# Designing a minibinder for a HicB family antitoxin

The target is a toxin-antitoxin system HicB family antitoxin from unclassified Chloroflexota.

Target sequence: MVKGDIKTQAEYYAQLPYTIVVERVDDQGVYYVARILELDGLIMTGDTPEEAVSELETVKREWIESSLELGNKMPKPLKSRKYSGQYRIRMVPSLHETLALLAELEGVSLNQFMVTRLAQVAGENMSSGINKVKTESVIK

Starting binder sequence: EEYRFRAYIEIFEYGDSYIALIYFEVEREGEGAAAPVRVPVFWFRLPGKPSERALERLQRLAERVAEIFERAAQ

Predicted complex (target, then binder):
């Protein structure tokens, strides 16, 4: 957690290596949407990917400052998070038995079977999250 | 002529929190249109019903962003 007043904190977070996602959209014409993967609620658009990103960078610090003033915390960027790749999963015995049987039928270890399935789920969710721009929404 | 950006702030419940949504519409002043302008959408999660202080911050942010885009549209 960063110490200091809100403006100092906002400047610190604004320089962190957050992941920028740019998506081409064809909705009544082609344009580009830029957002920060780790920071929900900042969406900018532009006629080119470069313009969308430039506009995002222009307002990023101020958006962060406002979010901090409202009592929110900034997550660390995904790139700066350290993960060992090791995690202990606890599950009900029946699920454990089922996964072990399925792994045996495929001729792989239980760990490899689970890793393969988790990778598939992660790939599907990353694809879905990137492709899903909330169009329905918050409108009443 | 110049474009004017009108900001809207909507507050609504979402799950166990509130969402403050800020979005913009372009008002055309006079005749003649410049190149198309893309408008941002911002939102924040709030831990509870926003105070007057929180609303003032959101309003200041919306006004500042509108000024940025009005200048960029020149």
């Amino acid at each position: 957690m960063v110490k200091g007043d809100i403006k100092t904190q906002a400047e610190y977070y604004a320089q962190l290596p957050y992941t920028i996602v740019v998506e081409r959209v064809d909705d009544q014409g082609v344009y580009y949407v830029a957002r920060i993967l780790e920071l929900d609620g900042l969406i900018m658009t532009g006629d080119t990917p470069e313009e969308a990103v430039s506009e995002l960078e222009t307002v990023k610090r101020e958006w962060i400052e406002s979010s901090l003033e409202l009592g929110n915390k900034m997550p660390k960027p995904l790139k700066s998070r350290k993960y060992s790749g090791q995690y202990r999963i606890r599950m009900v015995p029946s699920l454990h038995e089922t996964l072990a049987l399925l792994a045996e039928l495929e001729g792989v270890s239980l760990n490899q079977f689970m890793v393969t399935r988790l990778a598939q789920v992660a790939g599907e969710n990353m694809s879905s999250g990137i492709n899903k721009v909330k169009t329905e929404s918050v409108i009443k | 002529e110049e474009y004017r950006f009108r900001a809207y702030i909507e507050i609504f419940e979402y799950g166990d929190s509130y969402i403050a949504l800020i979005y913009f519409e372009v008002e055309r002043e006079g005749e003649g249109a410049a190149a198309p302008v893309r408008v941002p959408v911002f939102w924040f999660r709030l831990p509870g019903k926003p105070s007057e202080r929180a609303l003032e911050r959101l309003q200041r942010l919306a006004e500042r962003v509108a000024e940025i885009f009005e200048r960029a549209a020149q």

All structures and binding outcomes here are computed predictions, not measurements.

## The binder's third strand and neighbouring helix

Problem 1. True or false: R28E with W43Q is predicted to cost the binder some binding.

Solution. True, predicted binding falls, and the starting design remains the incumbent, the best so far. Binder Arg28, in a loop, has no lasting target contact, while Trp43, on the third strand, rests against target Asp40 and Gly41 and shares a backbone hydrogen bond with Gly41. The variant cannot be placed reliably on the target, and neither substitution can be blamed alone.

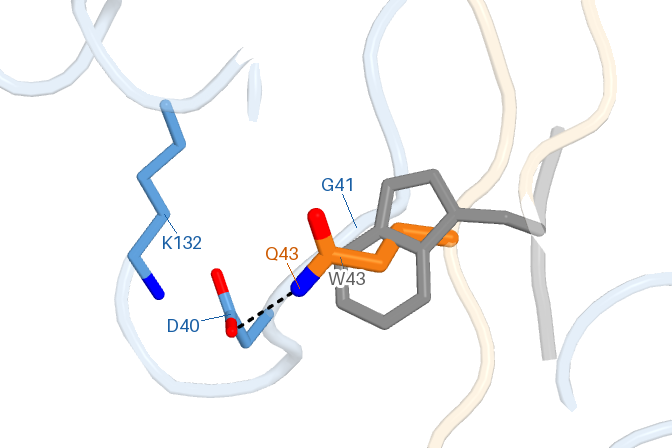
W43Q near target Asp40 and Gly41, with the old side chain gray, the new one orange and target residues blue. Throughout, dashed lines are the polar contacts of just the one model drawn; some don't hold up in repeat predictions, and the text doesn't count them.

Problem 2. Is F42P with F44R favourable or unfavourable for binding?

Solution. Unfavourable, as modelled. On the third strand, binder Phe42 touches target Leu42, Met44, Val59 and Trp63, while Phe44 lies against target Trp63, Ser66, Ser67 and Leu70. The variant's placement is uncertain, but proline may distort the strand, and arginine brings charge to a largely nonpolar patch.

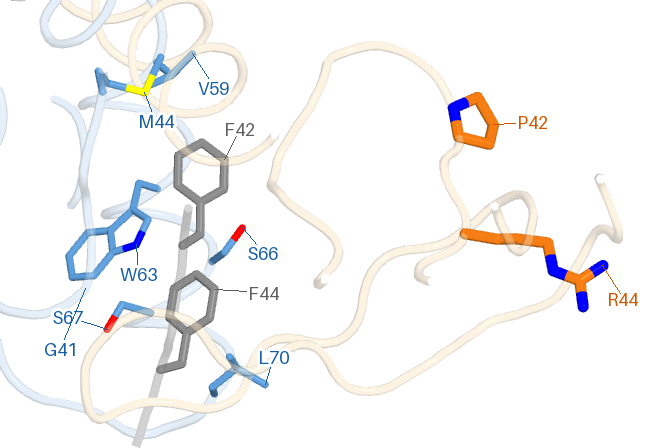
F42P and F44R, laid onto the incumbent's pose, near target Met44, Val59, Trp63 and Leu70.

Problem 3. Does binding rise after F42L with A54Y?

Solution. No, predicted binding falls, and no dependable complex emerges. Leucine keeps binder position 42 hydrophobic but gives up the ring. Binder Ala54, in the helix, only grazes target Leu70, and a bulky tyrosine may fit poorly there. Either could be responsible.

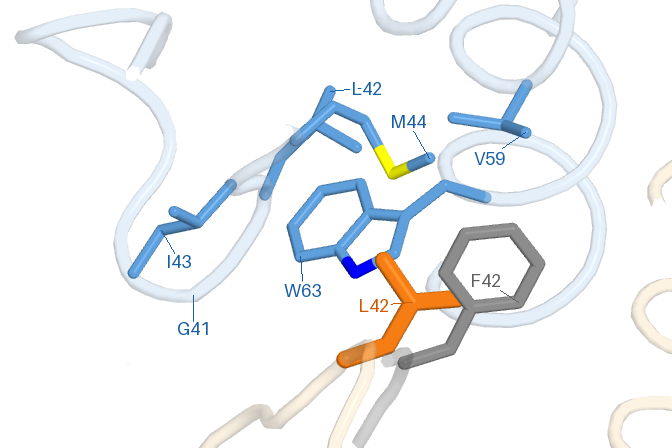
F42L beside target Leu42, Met44, Val59 and Trp63.

Problem 4. Do W43Q, R57Q and L61F together reduce binding?

Solution. No, they increase predicted binding, and all three enter the incumbent. Binder Gln43 keeps the backbone bond to target Gly41, adding hydrogen bonds to Asp40 and, through its backbone, Trp63. In the binder's helix, Gln57 exchanges arginine's salt bridge with target Glu69 for a hydrogen bond to Ser66 and contact with Ser66, Glu69 and Leu70. Where binder Leu61 meets only target Glu62, Phe61 also reaches Val59, Trp63 and Ser66.

Elsewhere, binder Pro40 gains contact with target Ile43, binder Val41 loses its backbone bond to that residue, and binder Phe42 leaves target Trp63. Broader packing and new hydrogen bonds plausibly outweigh the losses. W43Q also appears in the first trial, so its own contribution is unclear.

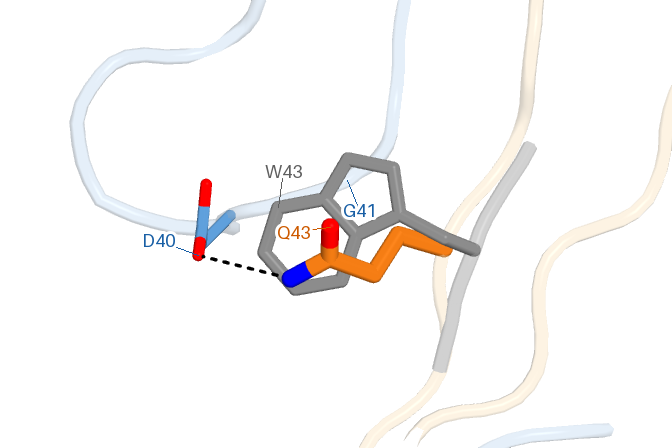
W43Q beside target Asp40 and Gly41.

## The patch around target Met44 and Trp63

Problem 5. What is the call on F42Y with A54P: keep, cut or indifferent?

Solution. Cut; predicted binding worsens greatly, with no reliable placement. Tyrosine adds a hydroxyl where binder Phe42 meets the nonpolar target residues Leu42, Met44 and Val59, and proline at 54 may disturb the binder's helix.

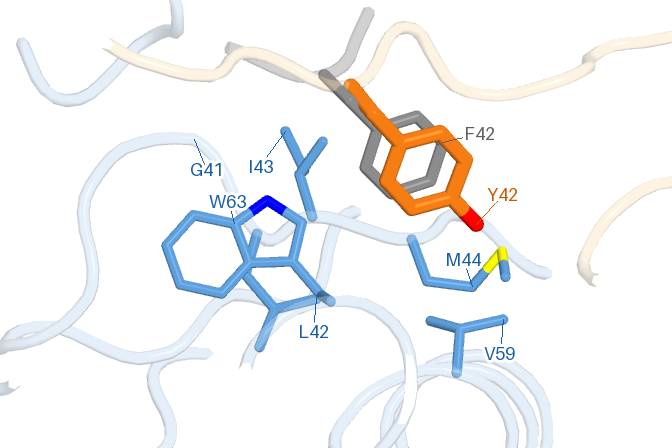
F42Y near target Leu42, Met44 and Val59.

Problem 6. True or false: F42K with F44M is expected to weaken binding.

Solution. True, and the predicted loss is large. The new contacts are uncertain, but lysine would put a charge against the hydrophobic partners of binder Phe42. Methionine, though nonpolar, lacks the flat face that binder Phe44 offers target Trp63 and Leu70.

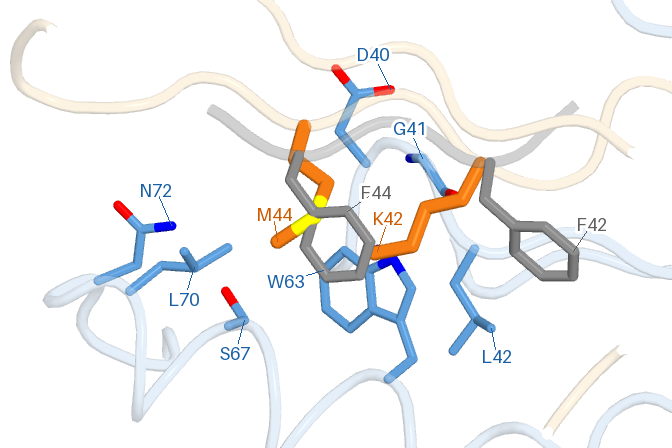
F42K and F44M, overlaid on the incumbent's pose, with target Leu42, Trp63 and Leu70.

Problem 7. Is P40L with F42T favourable or unfavourable?

Solution. Strongly unfavourable in the prediction, which settles on no clear complex. Binder Pro40 sits in a loop against target Ile43 and Met44. Leucine may loosen that loop, while the small, polar threonine probably cannot fill the space left by binder Phe42.

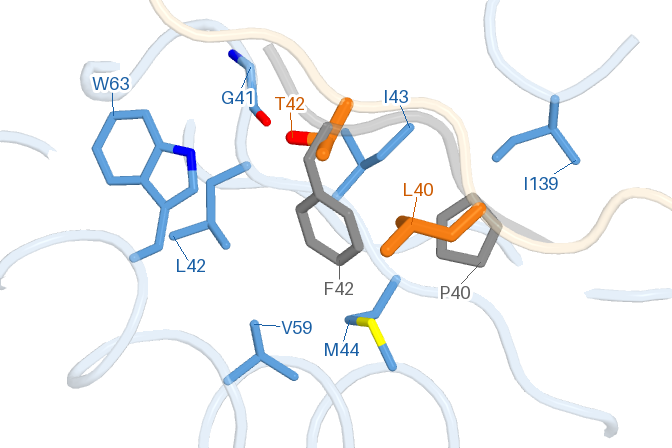
P40L and F42T, laid onto the incumbent's pose, near target Leu42, Ile43 and Met44.

Problem 8. Determine whether binding rises after F42Y, L46M and A54E.

Solution. No, modelled binding drops steeply. Binder Leu46, on the third strand, contacts target Leu70, which binder Ala54 also brushes. A more flexible side chain and a new charge could unsettle this spot, as could the hydroxyl at 42, but there is no trustworthy pose to distinguish these explanations.

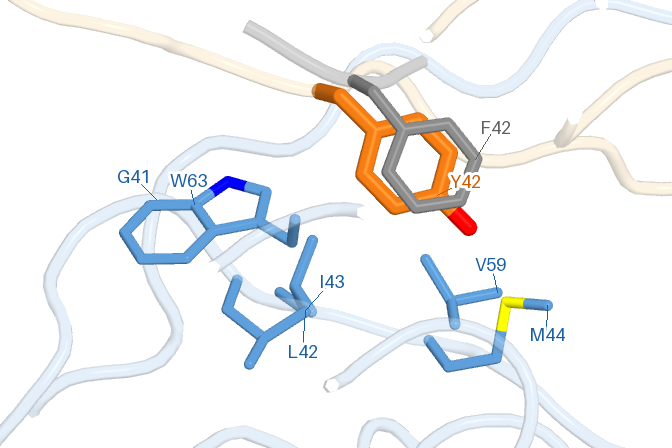
F42Y with target Leu42, Met44, Val59 and Trp63.

Problem 9. Does F44N with R45W reduce binding?

Solution. Yes, predicted binding is much reduced, and the binder's position becomes uncertain. Binder Arg45 bonds to target Asn72 through its backbone, which tryptophan could in principle also do. Suspicion therefore leans toward the small, polar Asn44, an unlikely substitute for a ring against target Trp63 and Leu70.

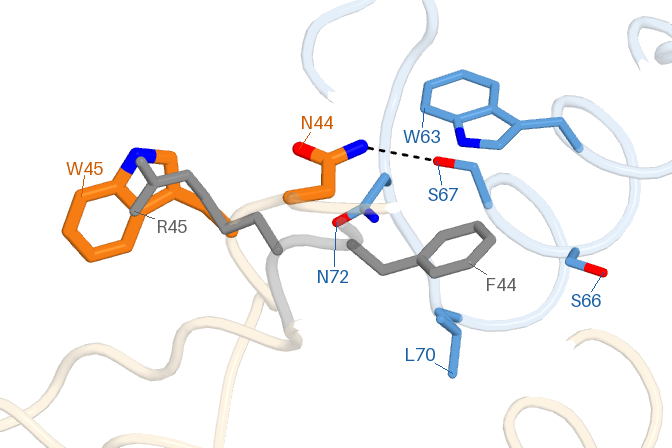
F44N and R45W near target Trp63, Leu70 and Asn72.

## The helix face and the strands alongside

Problem 10. Keep, cut or indifferent: F42Y with I68N?

Solution. Cut; computed binding is far worse, and the complex is poorly defined. Binder Ile68 leans on target Thr58, and asparagine is both more polar and less suited to a helix. Every variant with Tyr42 fares badly, which casts doubt on the hydroxyl, although it is never tested alone.

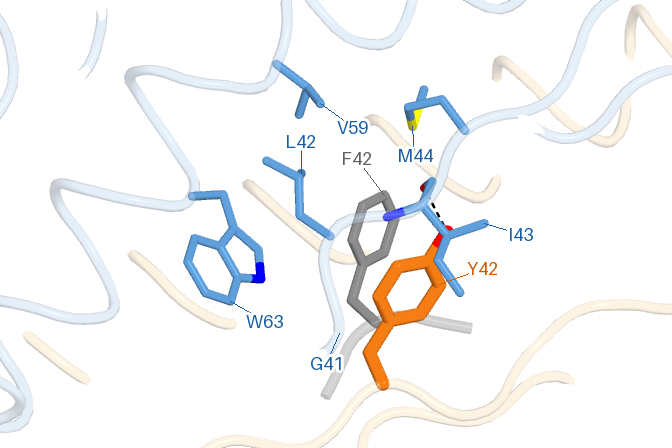
F42Y alongside target Leu42, Met44 and Val59.

Problem 11. True or false: E29D with R64V is predicted to cost some binding.

Solution. False; predicted binding improves, and both substitutions are carried forward. Binder loop position 29 has no steady target contact before or after. In the helix, Val64 still touches target Glu62 but lacks arginine's salt bridge, so that bridge appears dispensable. Binder Arg38 gains a hydrogen bond to the backbone of target Gln28. Contacts at the substituted positions do not explain the gain.

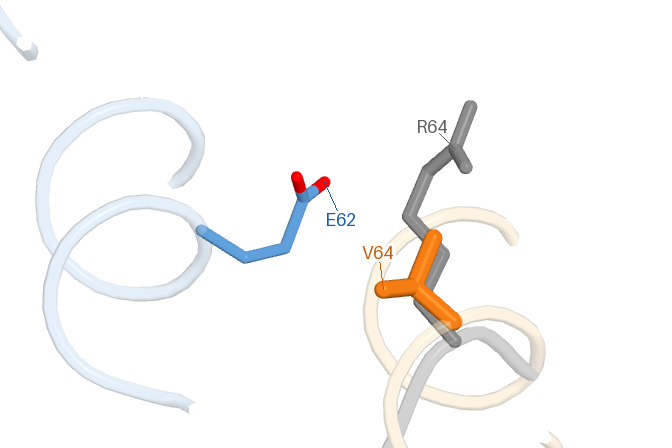
R64V beside target Glu62.

Problem 12. State whether Q43L with F44N is favourable or unfavourable.

Solution. Unfavourable, by a wide predicted margin and with no credible placement. Leucine cannot reproduce the side-chain hydrogen bond from binder Gln43 to target Asp40. Asn44 again removes the ring that meets target Trp63 and Leu70, a plausible common cause for this result and that of trial 9.

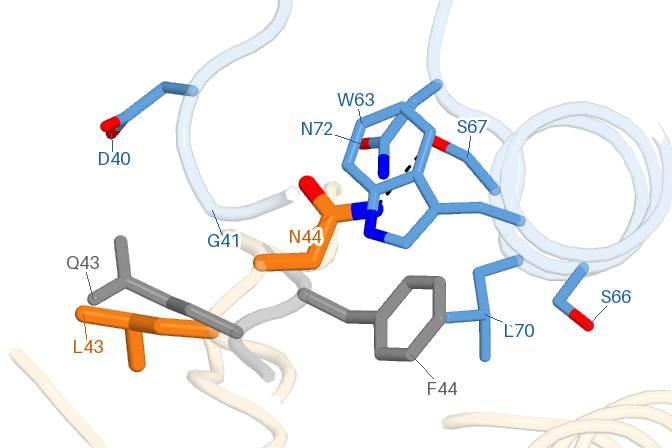
Q43L and F44N near target Asp40, Gly41, Trp63 and Leu70.

Problem 13. Does binding rise after I68V with A72R?

Solution. Yes, it is predicted to rise, and this pair of helix substitutions joins the incumbent. Binder Val68 only skims target Met44, Glu55, Thr58 and Val59, whereas isoleucine rests on Thr58. Binder Ala72 has no lasting contact, but the longer arginine lies against target Glu55 and hydrogen-bonds to the backbone of Thr45. That reach may account for the gain, though the substitutions are not separated.

Binder Arg71 also gains a salt bridge with target Glu55, and binder Pro40 meets target Thr45. Binder Phe42 moves from target Leu42 and Val59 to Ile43, and binder Gln43 stops packing against target Gly41.

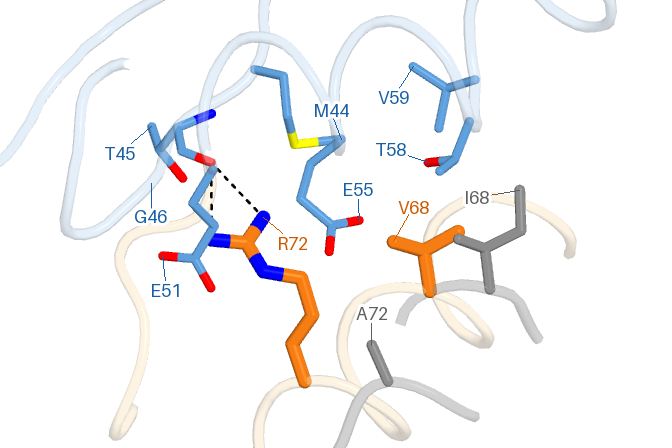
I68V and A72R with target Met44, Thr45, Glu55 and Thr58.

Problem 14. Do V39Q, F42I and A54S reduce binding?

Solution. Yes, modelled binding falls sharply, and the binder shifts. Its loop residue Gln39 grazes target Thr45, where valine has no steady contact, and Ser54, like alanine, hardly reaches target Leu70. Binder position 42 switches from target Ile43 to Leu42.

Binder Arg38 gains a salt bridge with target Asp47 but loses its bond to the Asp27 backbone and its packing against Thr45. Target Ile43 loses binder Pro40 while gaining packing and a backbone bond from binder Val41. Branched isoleucine may seat the strand differently, but these mixed changes do not clearly explain so large a loss.

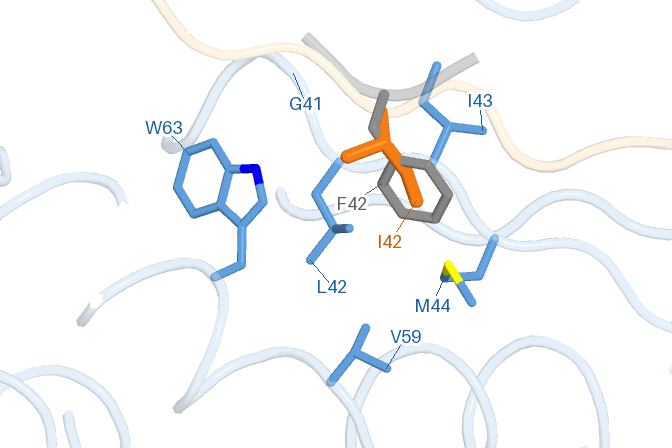
F42I near target Leu42, Ile43 and Met44.

Problem 15. What is the call on F42W, F44L and R60E: keep, cut or indifferent?

Solution. Cut; expected binding is far weaker, and the variant has no reliable pose. Tryptophan may be too large at binder position 42, and leucine too small at 44. In the helix, binder Arg60 forms salt bridges with target Glu62 and Glu65. Glutamate would probably repel them, even while relieving the like-charge pairing with target Lys7.

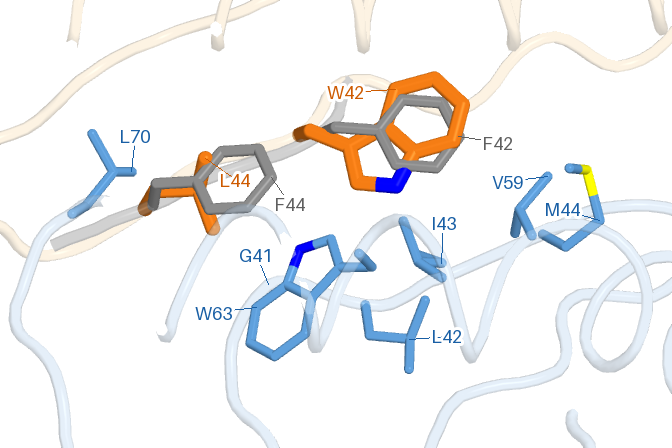
F42W and F44L, overlaid on the incumbent's pose, near target Ile43, Trp63 and Leu70.

## The rim of the interface

Problem 16. True or false: I19R with L46I is expected to weaken binding.

Solution. False; predicted binding strengthens, and the variant becomes the incumbent. On the binder's second strand, Ile19 has no steady target contact, whereas Arg19 forms a salt bridge with target Asp40. Ile46 preserves leucine's contact with target Leu70. Target Asn72 gains a hydrogen bond from binder Arg45 and contact with binder Pro47, while the bridge from binder Arg71 to target Glu55 is lost. The new charge pair is a plausible contributor, but is not isolated.

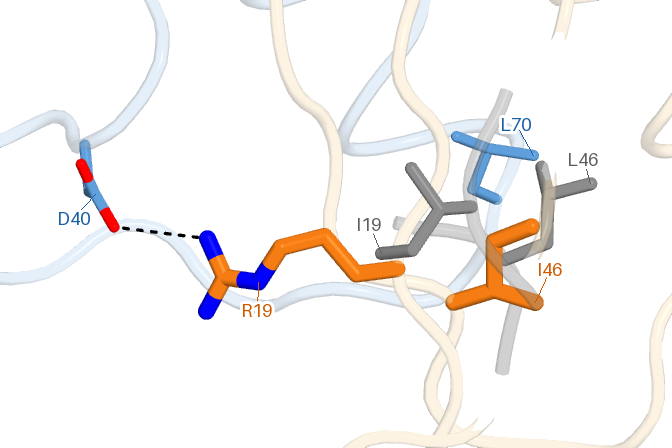
I19R and L46I with target Asp40 and Leu70.

Problem 17. Is R45L with Q57G favourable or unfavourable?

Solution. Unfavourable, as computed. Binder Leu45 keeps the backbone bond to target Asn72 but loses the side-chain one. Gly57 bonds to target Ser66 through its backbone, giving up glutamine's packing against Ser66 and Glu69, and may also destabilise the helix. The binder shifts and its Arg60 gains a salt bridge with target Glu69, apparently too little compensation.

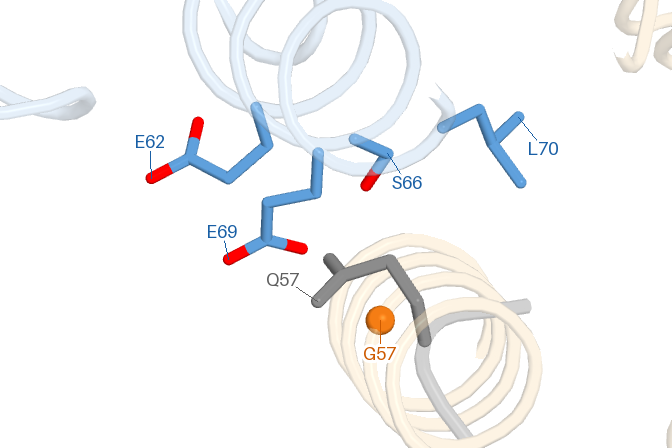
Q57G near target Ser66, Glu69 and Leu70.

Problem 18. Determine whether binding rises after K49E.

Solution. Yes, predicted binding rises, and the substitution is kept. Neither lysine nor glutamate at this binder loop position makes steady contact with the target, although the binder settles differently. The gain belongs to this lone charge reversal, but direct contacts do not explain it.

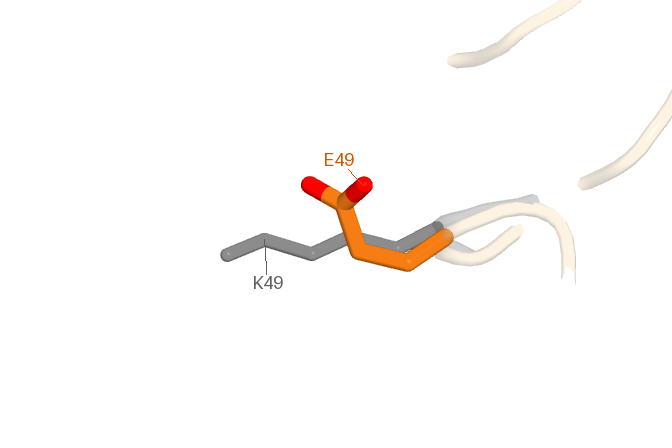
K49E, with no target residue close enough to be drawn.

## What the target wants from a binder

The best design overall comes from trial 18 and carries I19R, E29D, W43Q, L46I, K49E, R57Q, L61F, R64V, I68V and A72R. It is predicted to bind far better than the starting design, and its interface is modelled with confidence.

Final binder sequence: EEYRFRAYIEIFEYGDSYRALIYFEVERDGEGAAAPVRVPVFQFRIPGEPSERALEQLQRFAEVVAEVFERRAQ

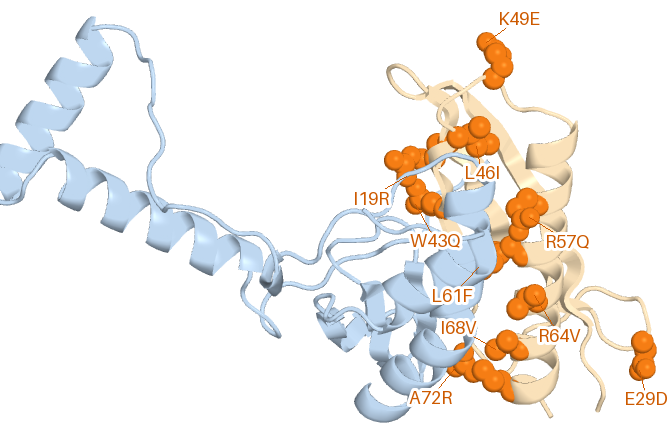
The whole final complex, with the target pale blue, the binder pale orange and side chains that differ from the start as orange spheres.

The predictions favour an aromatic centre: binder Phe42 against target Ile43, Phe44 against target Trp63 and Leu70, and Phe61 against target Glu62, Trp63 and Ser66. Nonpolar binder residues extend it, with Pro40 on target Ile43, Phe69 on target Met44, and Ile46, Pro47 and Leu58 around target Leu70. Valine appears sufficient at binder positions 64 and 68.

Around that centre, they favour long polar side chains. Binder Gln43 holds target Gly41 and Trp63 through backbone bonds, and Gln57 bonds to target Serine 66 with its side chain. Binder arginines reach acidic or hydrogen-bonding groups on the target: Arg19 to Asp40, Arg38 to the Asp27 and Gln28 backbone, Arg45 to Asn72, Arg72 to the Thr45 backbone, and Arg71 to Glu55, a bridge present again in the final design. Glutamate is preferred to lysine at binder position 49, for reasons that remain unclear.

Above all, the predictions argue against replacing binder Phe42 or Phe44. Every variant that does so fares worse, even with another aromatic or hydrophobic residue, though each carries more than one substitution. They also disfavour removing the polar side chains at binder positions 45 and 57 together.